# Nanobody swaps against an Actinomycetes carrier domain-containing protein

Target, a carrier domain-containing protein from Actinomycetes: MTAPEAQVDTELRPRVVEAMTEVIARLSERDGPVTEDMDMADELGLSSSLGLELLLEVEERLGVQIDVENMRTDELRTVGQLATFIASHCRPW

Starting nanobody, numbered sequentially along the chain: EVQLVESGGGLVQPGGSLTLSCAASGFTISDFVLAWYRQAPGKKRELVAYISSSGSPNYMKSVKGRFTISRDNAKNSVYLQMNSLRAEDTAVYYCAAFVLGGFRFYWGQGTLVTVSS

A model of the two together, with the target as the first chain:
Amino acid sequence: MTAPEAQVDTELRPRVVEAMTEVIARLSERDGPVTEDMDMADELGLSSSLGLELLLEVEERLGVQIDVENMRTDELRTVGQLATFIASHCRPW
Amino acid sequence: EVQLVESGGGLVQPGGSLTLSCAASGFTISDFVLAWYRQAPGKKRELVAYISSSGSPNYMKSVKGRFTISRDNAKNSVYLQMNSLRAEDTAVYYCAAFVLGGFRFYWGQGTLVTVSS
């Protein structure tokens, strides 16, 4: 029914954005900047395999486990949307 | 209706083998990354292996060399061959399908694998 409200960890979120930006730049081989409002598939060109790899690398860099079982499709299209999800749905490794 | 249905779980002794199967319906797996996750009692669900839409497999360190993931797009199915099983492999295994475009993550109901003497 109603789950406890997930709160965005405001100290974690900037670290998630930084990690995602660095990993996406490497995985997509982009020359331009990666911004939070960019669609990961349509604008950044990430494949679905690279999308999973992004999640794994963020987990490793930040020492967290992301709760993938609670992901909702309509909330997770842009870098910023995924960063907000990660900052509110993970726990220390 | 989208469905992923796992089968092939059971009780096996350490060192044994099992093959898990997962049949998809309501969508075609062609463009999806297919994955196996597992969840042991008291733990979060963890990724075990995934296979790209083009058939390139990837494995987590704990299972590399022992497990083999494969896909059969004609049968709309994904498989996990588990060899050299250990007690720590005991878990409910879940089939998953993921595509980044539209960000769709589909989950199966799970099949129990128990590795015990």

All structures and binding outcomes here were computed rather than measured.

## Round 1: F103K

Change: F103K. Predicted effect on the binder's hold on the target: far looser. In the starting binder, Phe103 of CDR3 had nestled against target Met71, Leu76 and Leu82. With lysine, no reliable complex emerged, probably because this greasy patch offered nothing to offset a buried charge. The starting sequence remained the working design.

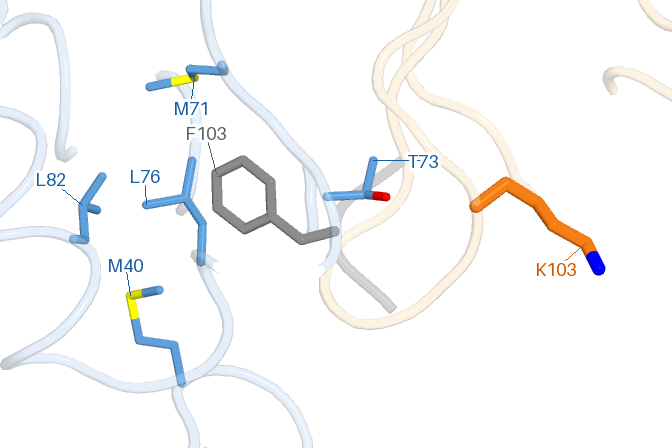
F103K overlaid on the earlier pose, with the old side chain gray, the new one orange, and target residues including Met71, Leu76 and Leu82 blue. The close-ups each come from a single predicted structure, whose polar contacts are dashed; the text follows the consensus of the predictions, so the two can differ.

## Round 2: Y50K+G101N

Y50K+G101N probably left the binder gripping more tightly, according to the prediction. In CDR2, Lys50 kept the tyrosine's contact with target Leu52 and added a hydrogen bond to target Ser49. In CDR3, Gly101 had only grazed target Ala41, whereas Asn101 rested against it and hydrogen-bonded to target Arg77.

Elsewhere, binder Arg45 bonded to the backbone of target Ile66 and binder Phe105 reached target Leu55, while binder Lys44 left target Gln65. Both new side chains found polar partners, but their contributions could not be separated. The pair entered the working design.

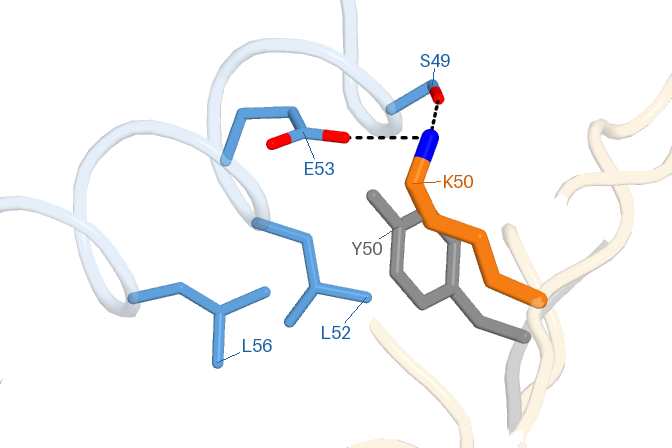
Y50K beside target Ser49, Leu52, Glu53 and Leu56.

## Round 3: F105I

F105I vs. the working design in predicted binding: a large advantage to the working design. Phe105 in CDR3 had spanned target Leu52, Leu55, Val68 and Met71. The isoleucine variant could not be placed with confidence and was dropped. Hydrophobicity alone seemed insufficient, perhaps because a shorter, branched side chain could not cover the same surface as the ring.

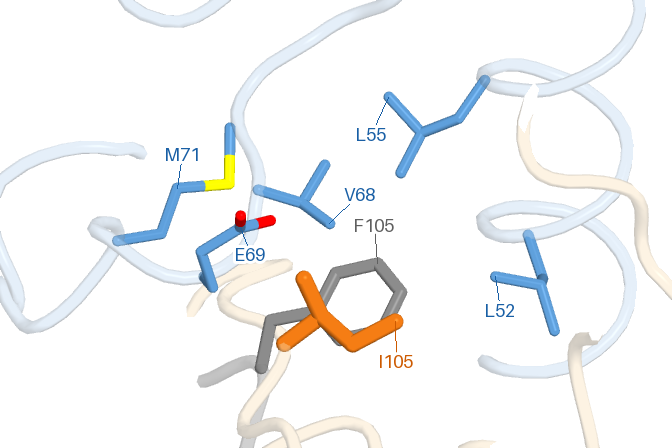
F105I overlaid on the earlier pose, near target Leu52, Leu55, Val68 and Met71.

## Round 4: F105E

Next came F105E. Relative to the working design, predicted affinity was sharply lowered. Again no dependable binding pose emerged. Glutamate removed the ring and would have brought a negative charge among nonpolar target side chains, near target Glu69, which plausibly made a poor match. The binder kept Phe105.

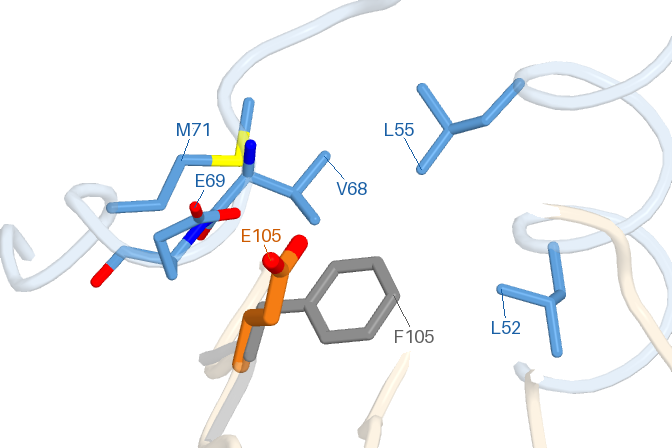
F105E overlaid on the earlier pose, near target Leu52, Leu55, Val68, Glu69 and Met71.

## Round 5: V99R

With V99R in place, the target was expected to be held more tightly. Valine and arginine at this CDR3 position both merely brushed target Ser48, so the local contacts did not explain the gain. A hydrogen bond appeared between binder Arg104 and the backbone of target Thr73, possibly reflecting an indirect effect on the loop. The swap was carried forward.

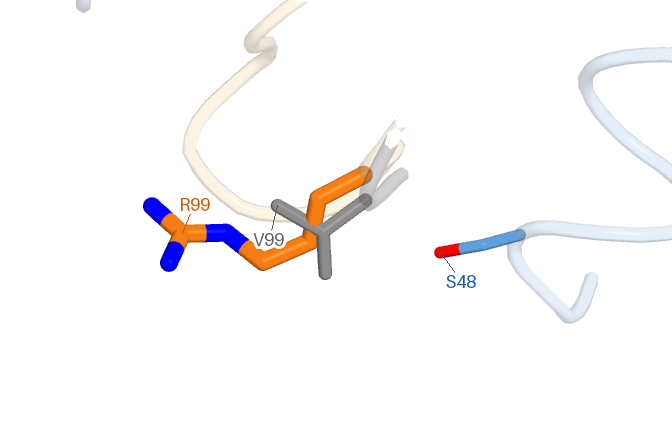
V99R beside target Ser48.

## Round 6: D31Q+F103N

Change: D31Q+F103N. Modelled effect on the binder's hold: much looser. Asp31 in CDR1 had scarcely reached target Ser48, whereas binder Phe103 had lain against target Met71, Leu76 and Leu82. The variant had no trustworthy pose. Trading the ring for a small polar amide was the likelier cause, given round 1, although neither swap was tested alone. Both were discarded.

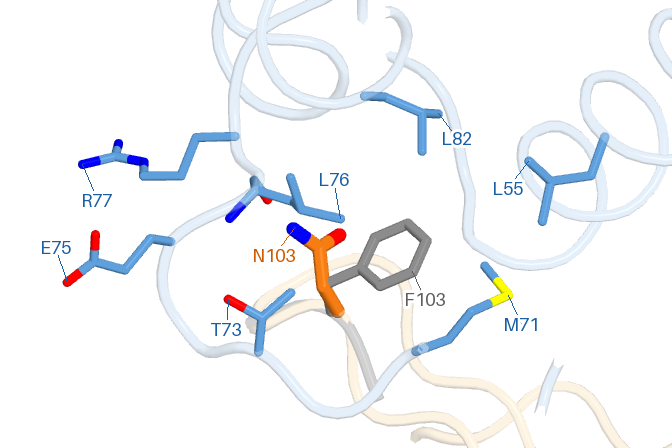
F103N overlaid on the earlier pose, near target Met71, Thr73, Leu76 and Leu82.

## Round 7: R104S

By the prediction, R104S probably tightened binding. Arg104 in CDR3 had formed a salt bridge with target Asp74 and a hydrogen bond to the backbone of target Thr73. Serine gave up both and only skimmed target Met71 and Arg72.

However, binder Tyr106 now met target Asn70, and binder Trp107 hydrogen-bonded to the backbone of target Val68. The smaller residue may have let this stretch of the loop settle against the target, outweighing the lost salt bridge. Ser104 joined the working design.

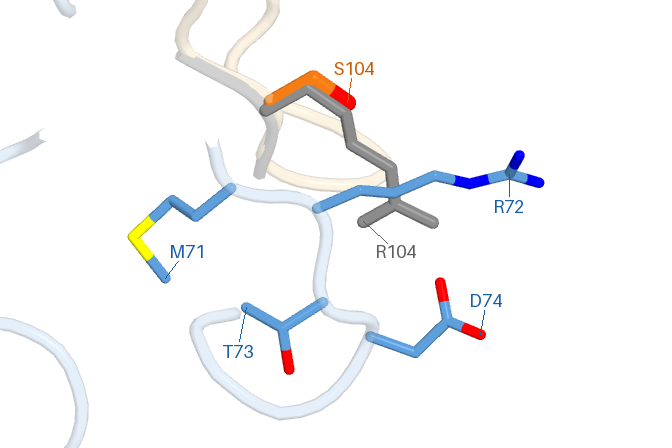
R104S beside target Met71, Arg72, Thr73 and Asp74.

## Round 8: G102H

G102H vs. the working design in computed binding: about a tie. Gly102 in CDR3 had made glancing contact with target Thr73, Asp74 and Arg77. Histidine added a hydrogen bond to that aspartate, but the cost of shedding water or losing glycine's flexibility may have cancelled the benefit. Glycine stayed.

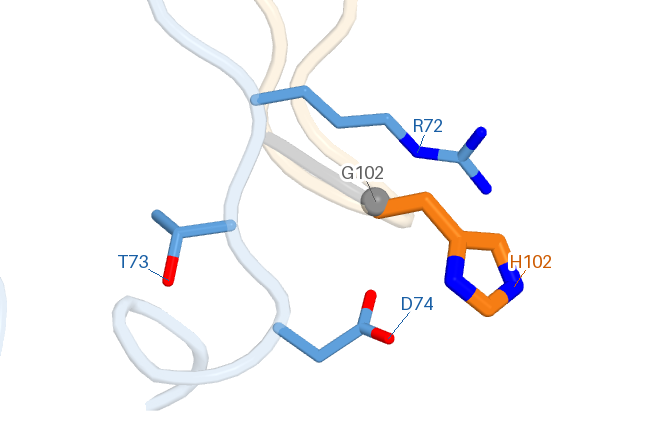
G102H beside target Arg72, Thr73 and Asp74.

## Round 9: F103R

The next swap was F103R. Relative to the working design, modelled affinity fell steeply. Binder Phe103 had contacted target Met71, Thr73, Leu76 and Leu82, sharing a backbone hydrogen bond with the threonine. Arginine yielded no convincing complex and was set aside. As with lysine, a long chain with a charged tip appeared to be a poor substitute for the ring.

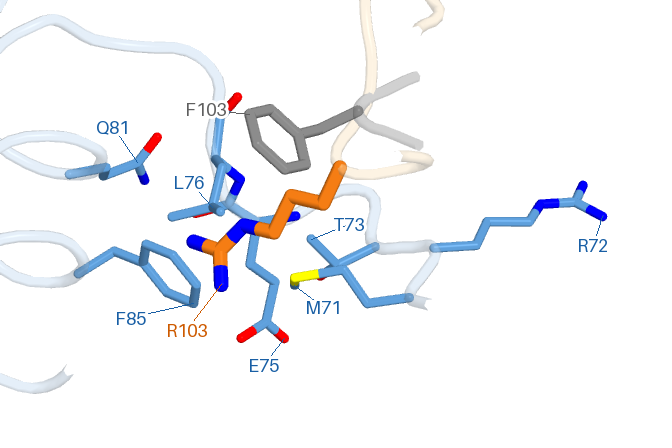
F103R overlaid on the earlier pose, near target Met71, Thr73, Leu76 and Phe85.

## Round 10: L100W

Had L100W been adopted, the predicted hold on the target would have been far weaker. Leu100 in CDR3 had fitted against target Met40, Ala41, Leu46 and Ser48, its backbone bonding to the serine. Tryptophan kept these contacts, reached target Ser47, Gly51 and Leu82, and hydrogen-bonded to the target backbone at Leu46 and Ser47.

Next door, though, binder Asn101 lost both target Ala41 and Arg77. The bulky ring may have made room for itself at its neighbour's expense. Leucine was retained.

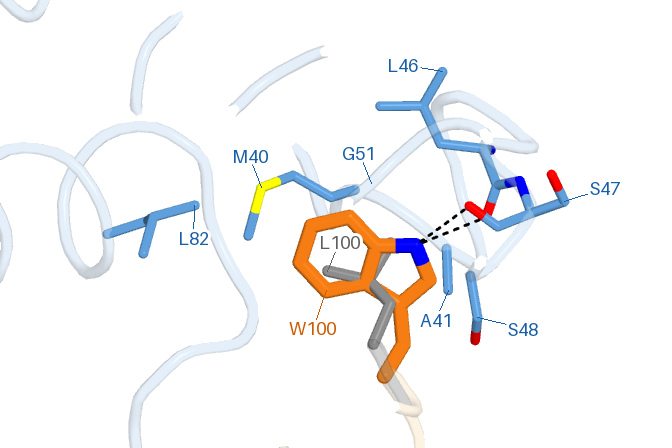
L100W among target Met40, Ala41, Leu46, Ser47, Ser48, Gly51 and Leu82.

## Round 11: F103P

Change: F103P. Computed effect on the binder's hold: far looser. Proline lost the ring's hydrophobic contacts and only grazed target Thr73 and Asp74. The backbone bond to Thr73 disappeared, as did the one between binder Phe105 and target Met71. Binder Tyr106 and Trp107 also lost their round 7 gains. Proline, rigid and lacking a backbone NH, probably unsettled this whole segment. The swap was rejected.

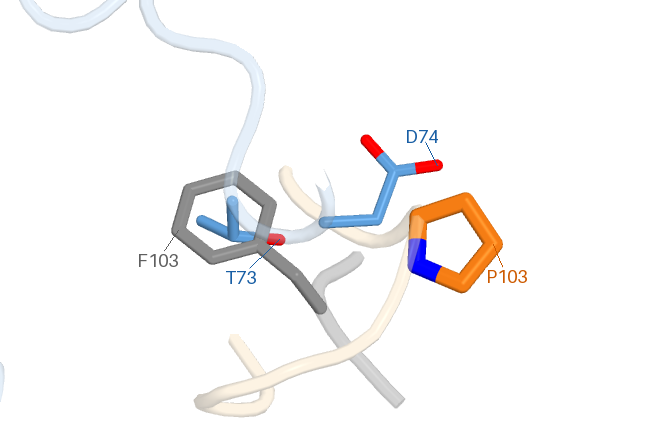
F103P near target Thr73 and Asp74, with the earlier binder overlaid on the new pose.

## Round 12: S104L

As modelled, S104L probably left the binder gripping much less tightly. Serine had lightly touched target Met71 and Arg72, and leucine hardly engaged target Thr73. Binder Phe103 lost its packing and backbone bond with that threonine, and binder Asn101 slipped off target Ala41, although binder Trp107 gained packing against target Val68. Leucine apparently disturbed the loop without finding a hydrophobic partner. Ser104 stayed.

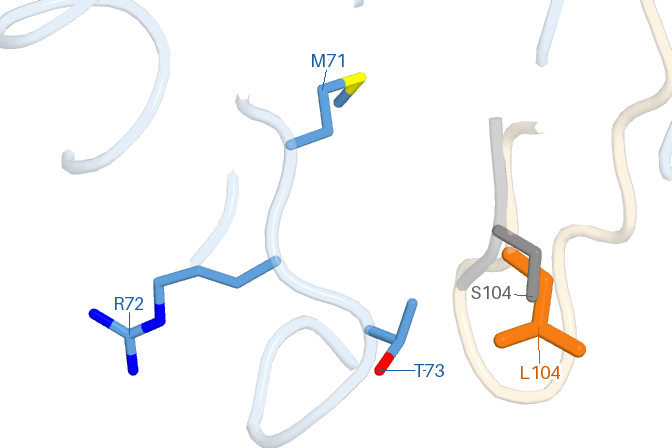
S104L beside target Met71, Arg72 and Thr73.

## Round 13: R99W+L100I

R99W+L100I vs. the working design in predicted binding: a wide advantage to the working design. Binder Arg99 had sat near the like-charged target Arg72. Tryptophan removed that pairing and bonded through its backbone to target Ser48, but binder Ile100 made no lasting contact where leucine had been well seated.

The pose shifted, and binder Val33 lost target Ser48, Ser49 and Leu52. New contacts, including binder Phe103 against target Met40, evidently did not compensate. Neither swap could be blamed alone, and neither was kept.

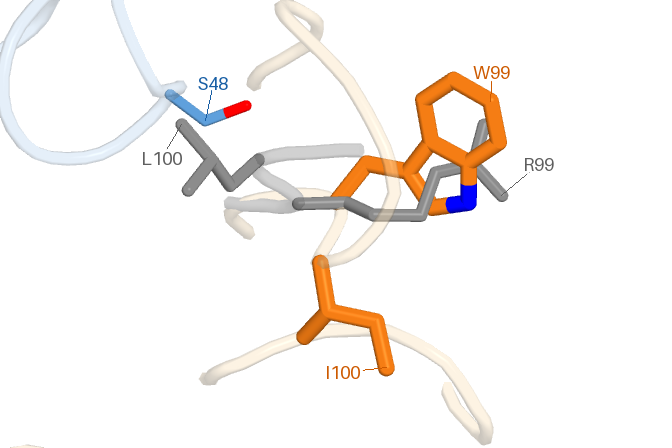
R99W+L100I near target Ser48, with the earlier binder overlaid on the new pose.

## Round 14: S104T

S104T followed. Relative to the working design, predicted affinity was neither clearly raised nor lowered. Threonine leaned on target Arg72, which serine had only brushed. As another small residue with a hydroxyl, it probably preserved the loop's fit. The working design kept serine.

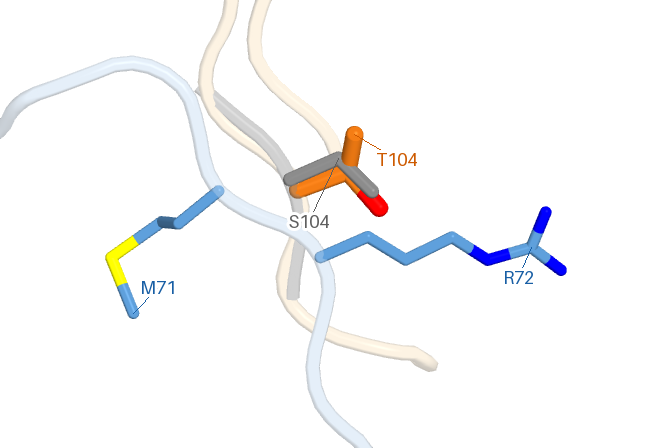
S104T beside target Met71 and Arg72.

## Round 15: L100P

With L100P in place, the target was expected to be held far more weakly. No reliable pose was found. Proline lacked leucine's reach toward target Met40, Ala41 and Leu46, and its constrained backbone may have prevented the hydrogen bond to target Ser48. The binder kept Leu100.

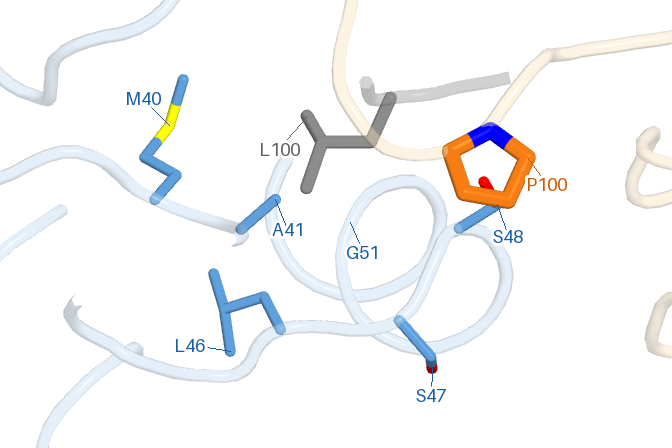
L100P overlaid on the earlier pose, near target Met40, Ala41, Leu46 and Ser48.

## Round 16: A35F

Change: A35F. Predicted effect on the binder's hold: essentially neither tighter nor looser. Ala35 in CDR1 had scarcely reached target Leu52. Phenylalanine pressed against it, but binder Phe105 lost its contacts with target Leu52 and Val68. The two rings seemed to compete for one surface, and the swap was not kept.

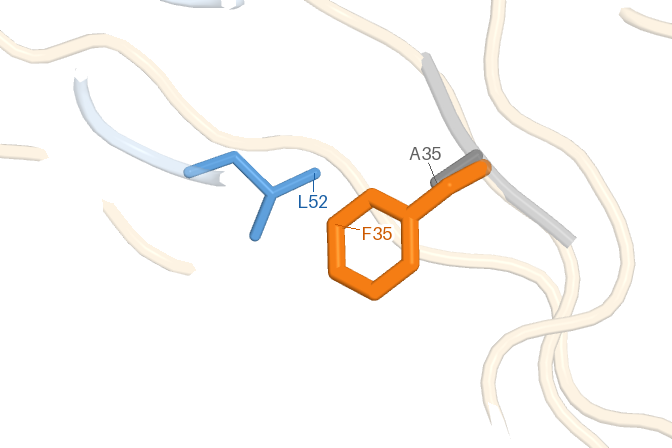
A35F beside target Leu52.

## The design with Y50K+V99R+G101N+R104S

The best design overall came from round 7 and was predicted to bind far better than the start, with a confidently modelled interface.

Final sequence: EVQLVESGGGLVQPGGSLTLSCAASGFTISDFVLAWYRQAPGKKRELVAKISSSGSPNYMKSVKGRFTISRDNAKNSVYLQMNSLRAEDTAVYYCAAFRLNGFSFYWGQGTLVTVSS

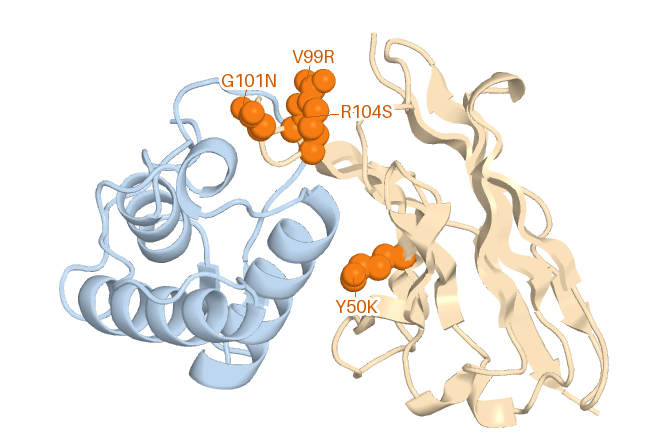
The whole final complex, with the target pale blue, the binder pale orange and the side chains changed by Y50K+V99R+G101N+R104S as orange spheres.

## What this target wanted from a binder

The predictions favored an interface carried by hydrophobic CDR3 residues: Leu100 against target Met40, Ala41 and Leu46; Phe103 against target Met71, Leu76 and Leu82; and Phe105 against target Leu52, Leu55 and Val68. Their backbones also hydrogen-bonded to target Ser48, Thr73 and Met71, respectively, so loop shape probably mattered alongside side-chain fit.

Around those anchors, the predictions favored a small hydroxyl residue, serine or threonine, at binder position 104. They also favored binder Lys50 and Asn101, tested only together, which bonded to target Ser49 and Arg77. Arginine was preferred to valine at binder position 99, for unclear reasons.

On the binder, they disfavored charge at 103 or 105, isoleucine at 105, proline at 100 or 103, tryptophan at 100 and leucine at 104. Extra contacts from larger residues at 35 or 102 brought no predicted gain, and a swap's effect on its neighbours was often more telling than the contacts it made itself.